# Substitutions in a minibinder against transcription factor E

The target is the HTH TFE/IIEalpha-type domain of transcription factor E from Methanococcus maripaludis.

Target sequence: ENPLIQQVLFEIMDEDVVGFDVLSVLINTNEVTDDEISRQLDVKLNNIRRILYKLYEARLVDYNREKDEETNWYTYTWKPSLEKVP

Starting binder sequence: MPSAEEVSAVLFQMSPDELRQAIAANEALEAQVRGNNELSKKQRRKAVRYIKKIIEVAKLLLKKLQ

All structures and effects here come from computation, not from experiment.

## Trial 1: Q43->L

With the starting binder as the template, what does leucine do in place of Q43 in helix 3?

Prediction: The variant is predicted to bind worse and is set aside. Glutamine rests against target F10, whereas leucine meets target Q6 instead. Trading an aromatic neighbor for a polar one may leave the hydrophobic side chain poorly matched.

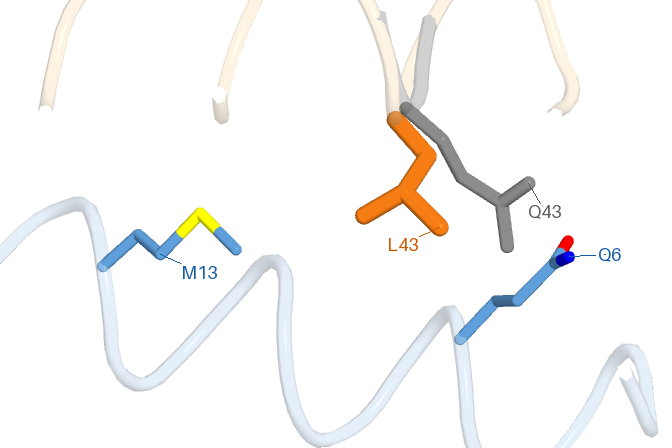
Q43->L near target Q6 and M13, with the old binder overlaid on the new pose, the old side chain gray, the new one orange and target residues blue. Throughout, dashed lines are the polar contacts of just the one model drawn; some don't hold up in repeat predictions, and the text doesn't count them.

## Trial 2: L61->T

How does the binder respond to a smaller, more polar threonine at position 61 in helix 3?

Prediction: Predicted affinity decreases sharply, so L61 stays. Leucine lies against target I27, which threonine hardly reaches. Lost hydrophobic contact is a likely cause, and threonine's low helix propensity may add to it.

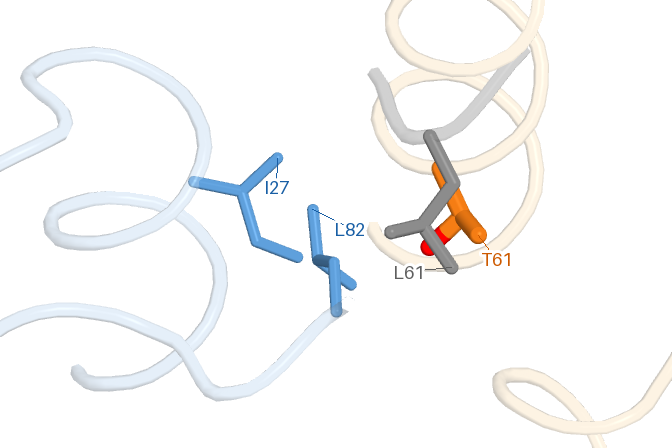
L61->T beside target I27 and L82.

## Trial 3: A4->M

What happens when A4 in binder helix 1 grows into methionine?

Prediction: This design is predicted to bind better and becomes the template. Alanine contacts target D16, G19 and F20. Methionine keeps these neighbors and extends to target L23 and L55, although a backbone hydrogen bond to D16 is lost. Its long, flexible side chain probably fills hydrophobic space that alanine leaves empty.

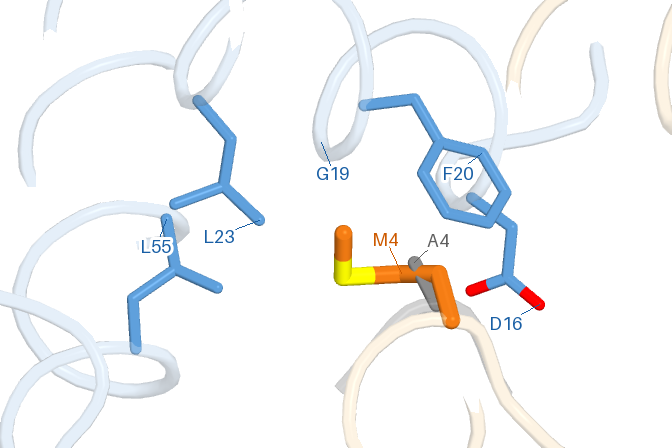
A4->M among target D16, G19, F20, L23 and L55.

## Trial 4: A9->K

What follows from replacing A9 in helix 1 with a positively charged lysine?

Prediction: The variant scores level with the template and is not kept. Alanine only grazes target L60, while lysine lies against target A58 and L60. The added contact brings no evident benefit.

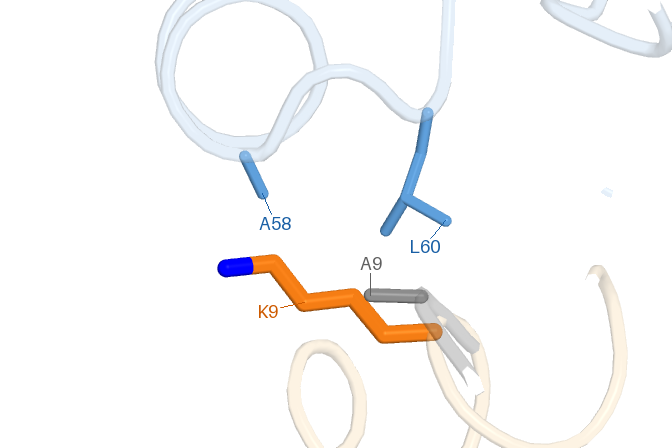
A9->K next to target A58 and L60.

## Trial 5: K53->M

Methionine is roughly as long as lysine but uncharged, so how does it fare at position 53 in helix 3?

Prediction: It scores far below the template, and K53 is retained. Both side chains contact target V17 and F20, but only lysine forms a salt bridge with target D21. Losing that charge pair is the likeliest explanation, though binder V7 and R49 also lose contacts.

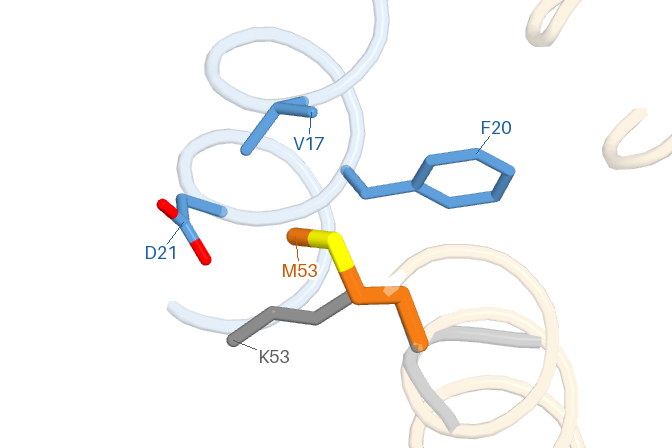
K53->M with target V17, F20 and D21, the old binder overlaid on the new pose.

## Trial 6: I54->L

Does exchanging I54 in helix 3 for its isomer leucine matter?

Prediction: Predicted affinity increases slightly, and L54 joins the template. Either residue touches target F20. The binder shifts, and its M4 and V7 lose contact with target L23 and F20, respectively. These contacts do not explain the small gain.

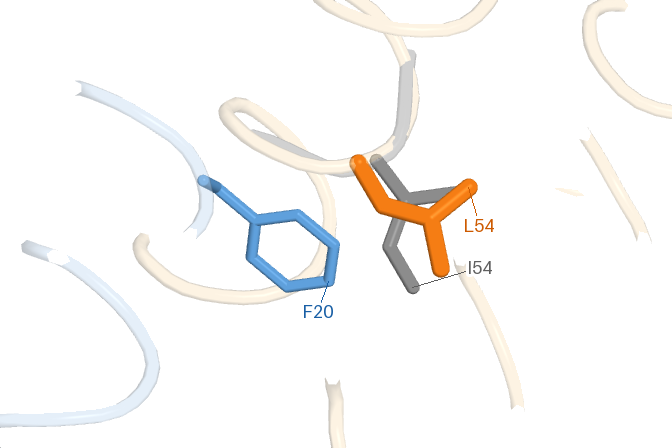
I54->L beside target F20, the old binder overlaid on the new pose.

## Trial 7: E5->I + E6->A + A9->K + K41->E

What if helix 1 loses two glutamates and gains a lysine, while position 41 in helix 3 reverses its charge?

Prediction: The combination scores slightly above the template and replaces it. Binder I5 gives up glutamate's salt bridge to target K54 and only brushes that region. Binder K9 meets target A58 and L60, while positions 6 and 41 make no lasting contact.

Binder M4 also regains target L23 and its backbone hydrogen bond to target D16, which may help. No single substitution can take the credit, and A9->K alone is neutral on an earlier template.

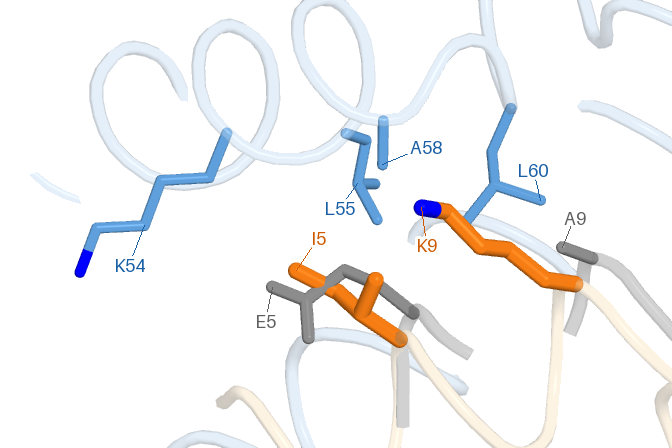
E5->I + A9->K with target K54, L55, A58 and L60.

## Trial 8: M1->N + M4->T + F12->Q + K64->F

What comes of making binder positions 1, 4 and 12 polar and placing an aromatic ring near the end of helix 3?

Prediction: The design is predicted to bind far worse and is dropped. In the template, M1 contacts target E15, I51, K54 and L55, M4 sits by target F20, and K64 touches target I27. Binder F12 rests among target L23, I27, L60, S81 and L82.

The variant cannot be placed reliably on the target, so its contacts are unknown. Removing so much hydrophobic surface plausibly undermines the interface, but the individual effects cannot be separated.

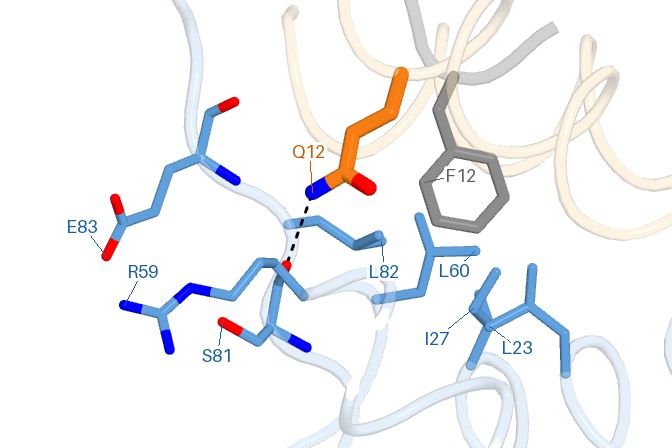
F12->Q with nearby target residues including L23, I27, L60 and L82.

## Trial 9: V7->T + E38->S + A47->T + E56->K

How do three hydroxyl side chains and a charge reversal at position 56 affect the binder?

Prediction: Predicted affinity is essentially unchanged, and the template stands. Binder K56 touches target S24 and removes a negative charge near target D21, while T47 adds target I12 to its contact with L9. Binder T7 keeps target F20 but loses L4, and loop position 38 has no stable partner. Gains and losses may cancel, or each may matter little.

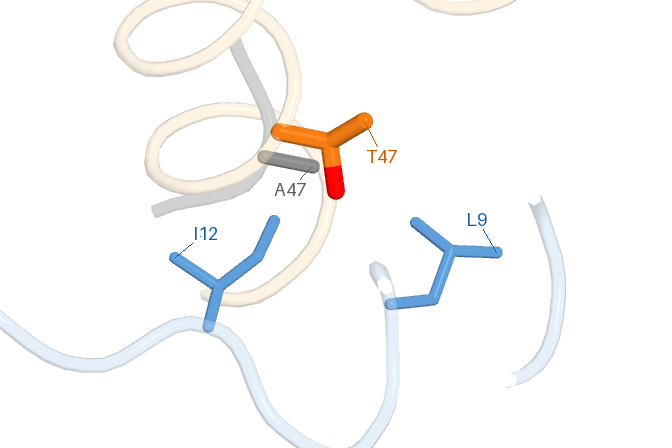
A47->T beside target L9 and I12.

## Trial 10: M4->A + I5->A + K9->A + A47->L

What results from trimming three helix 1 residues to alanine while enlarging A47 in helix 3?

Prediction: Predicted affinity decreases greatly, and the template is kept. Binder A4 no longer reaches target L23 or L55, A9 loses most of lysine's contact, and position 5 stays marginal. Binder L47 meets target F10 instead of L9, and the pose moves. Losing methionine probably contributes, given trial 3, but the bulkier L47 may also displace the binder.

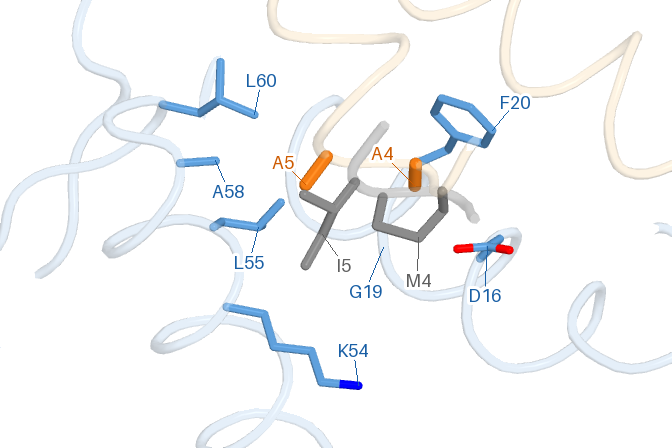
M4->A + I5->A with target residues including D16, F20, K54 and L55.

## Trial 11: K42->R

Does it matter which positive residue occupies position 42 in helix 3?

Prediction: Arginine scores about the same as lysine, which stays. Neither holds a steady contact with the target. Nearby binder residues gain hydrogen bonds to target E1 while binder M4 loses some contact, with no net effect.

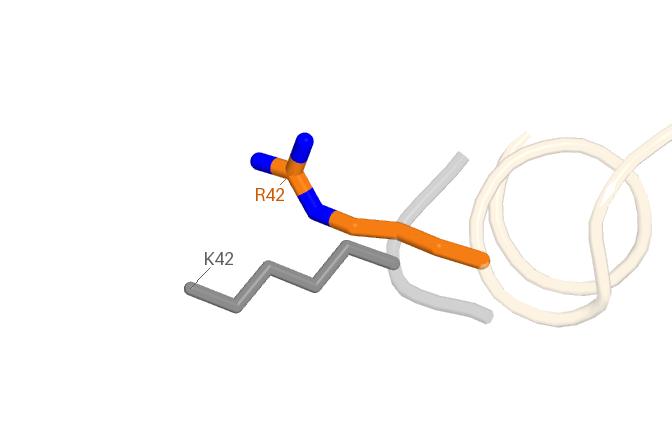
K42->R, with no target residue close enough to draw.

## Trial 12: M4->A + K9->A + V10->E + E56->K

What if alanines at binder positions 4 and 9 accompany a new glutamate at 10 and a lysine at 56?

Prediction: This set scores below the template and is discarded. Binder A4 loses target G19, L23 and L55, A9 scarcely reaches target L60, and E10 gives up valine's faint touch on target L4. Binder K56 again meets target S24. The shortened side chain at position 4 is a reasonable suspect, though it is not isolated here.

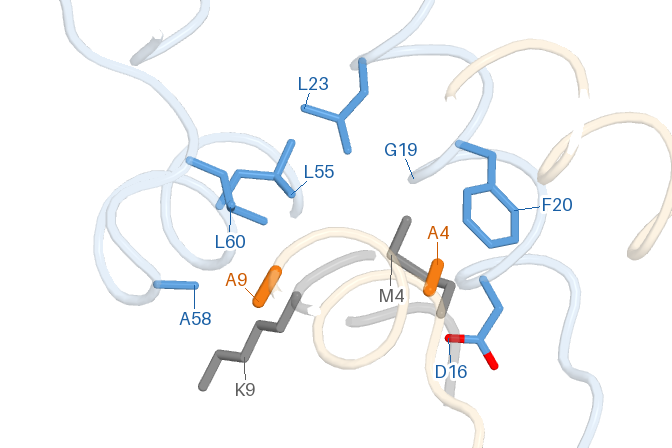
M4->A + K9->A with target residues including F20, L23, L55 and L60.

## Trial 13: M4->I + L29->M + L60->D + K64->T

How does the binder fare with hydrophobic swaps in helices 1 and 2, plus aspartate and threonine late in helix 3?

Prediction: It is predicted to bind much worse, so none of these is kept. Binder I4 misses target L23 and L55, and T64 only skims target I27. Binder D60 hydrogen-bonds to target S24 and N28, and M29 adds target N2 to its contact with I5. The new hydrogen bonds may not repay the lost hydrophobic contact and the cost of placing a charge against target I27.

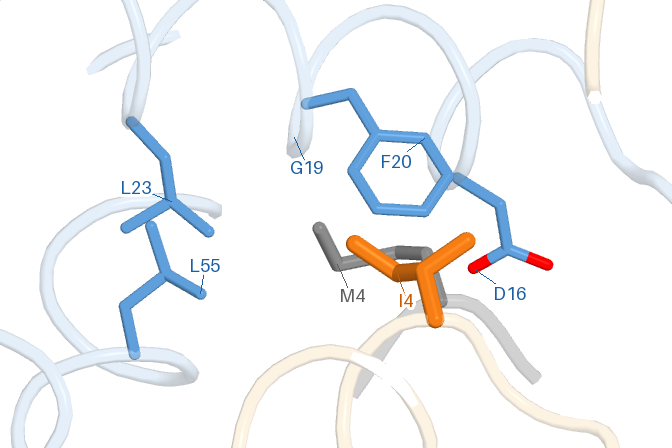
M4->I among target D16, G19, F20, L23 and L55.

## Trial 14: I5->V

What does shortening binder I5 in helix 1 by one carbon do?

Prediction: Predicted affinity holds steady, and the template keeps isoleucine. Valine settles against target K54, whereas isoleucine lightly touches target K54, L55, A58 and L60. Such a peripheral position seems tolerant of a small size change.

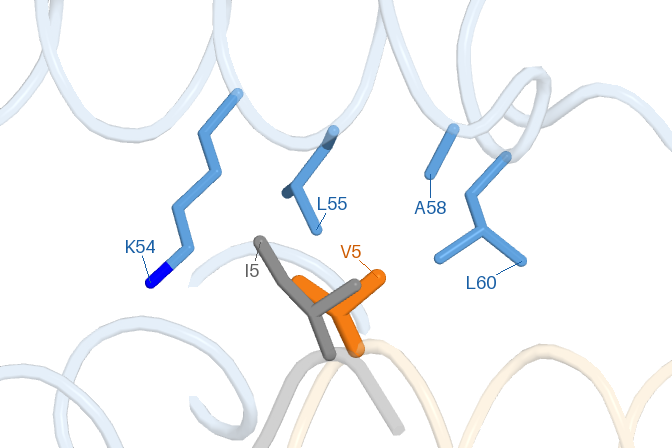
I5->V near target K54, L55, A58 and L60.

## Trial 15: S8->A

What is the effect of removing the hydroxyl from S8 in helix 1?

Prediction: The two designs are predicted to bind about equally, so S8 remains. Serine and alanine both contact target L60, suggesting that the hydroxyl contributes little.

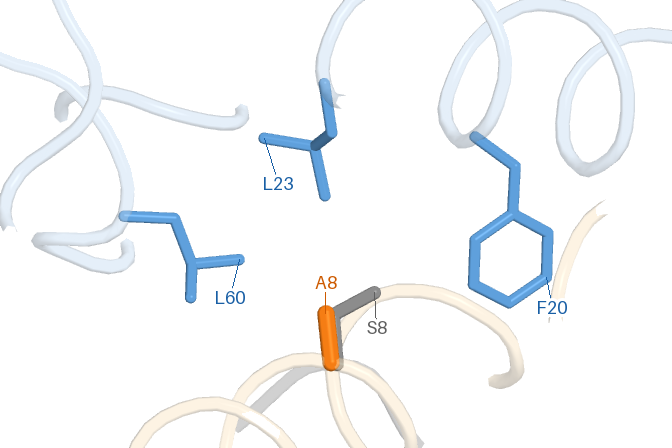
S8->A with target F20, L23 and L60.

## Trial 16: K9->A + V10->A + Y50->F + L54->A

What happens when three binder side chains shrink to alanine and Y50 in helix 3 loses its hydroxyl?

Prediction: The variant scores on a par with the template and is not adopted. Binder F50 preserves tyrosine's contacts with target I12, D16 and F20, so the ring probably matters more than the hydroxyl. Binder A54 still touches target F20. Positions 9 and 10 lose contact, but binder I5 closes in on target A58 and L60, perhaps compensating.

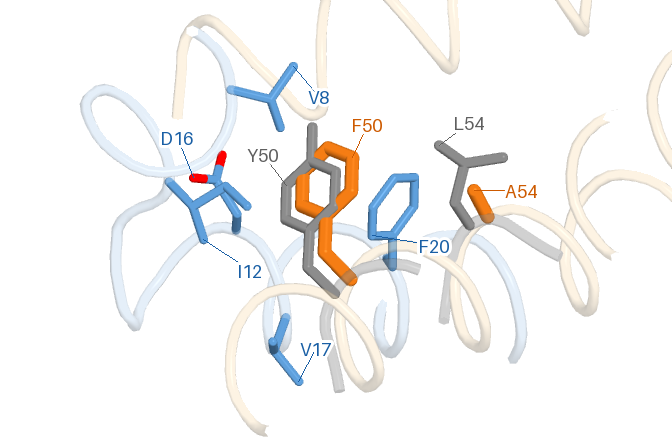
Y50->F + L54->A with target V8, I12, D16, V17 and F20.

## The final design

The best design is the template from trial 7, carrying A4->M + E5->I + E6->A + A9->K + K41->E + I54->L. It is predicted to bind far better than the starting binder, and its interface is modelled with confidence.

Final sequence: MPSMIAVSKVLFQMSPDELRQAIAANEALEAQVRGNNELSEKQRRKAVRYIKKLIEVAKLLLKKLQ

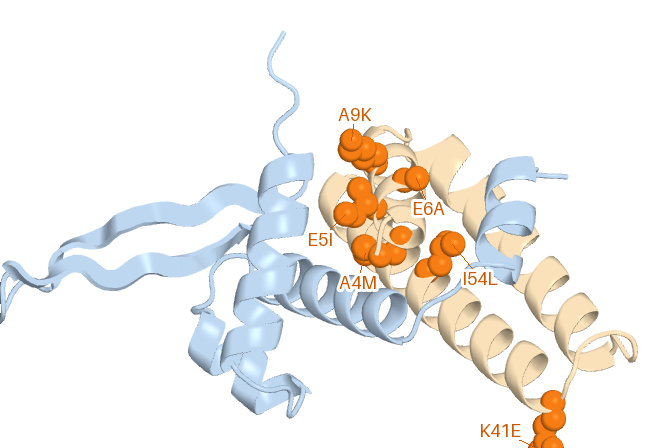
The final complex, with the target pale blue, the binder pale orange and side chains that differ from the start as orange spheres.

## What this target wants from a binder

The predictions favor hydrophobic coverage of target F20, L23, I27 and L55 by binder helices 1 and 3, together with a salt bridge to target D21. Single substitutions give the clearest evidence: a long methionine at binder position 4, a positive lysine at 53 and a leucine at 61 against target I27. Leucine at 54 has a slight edge over isoleucine. Contacts and combined substitutions suggest, less firmly, keeping aromatic rings at binder positions 12 and 50 and hydrophobic residues at 1 and 60.

Binder positions 5, 8, 9 and 42 tolerate the single substitutions tried. The predictions argue against shortening position 4, neutralizing 53, putting a small polar residue at 61, or making several hydrophobic contact residues polar at once.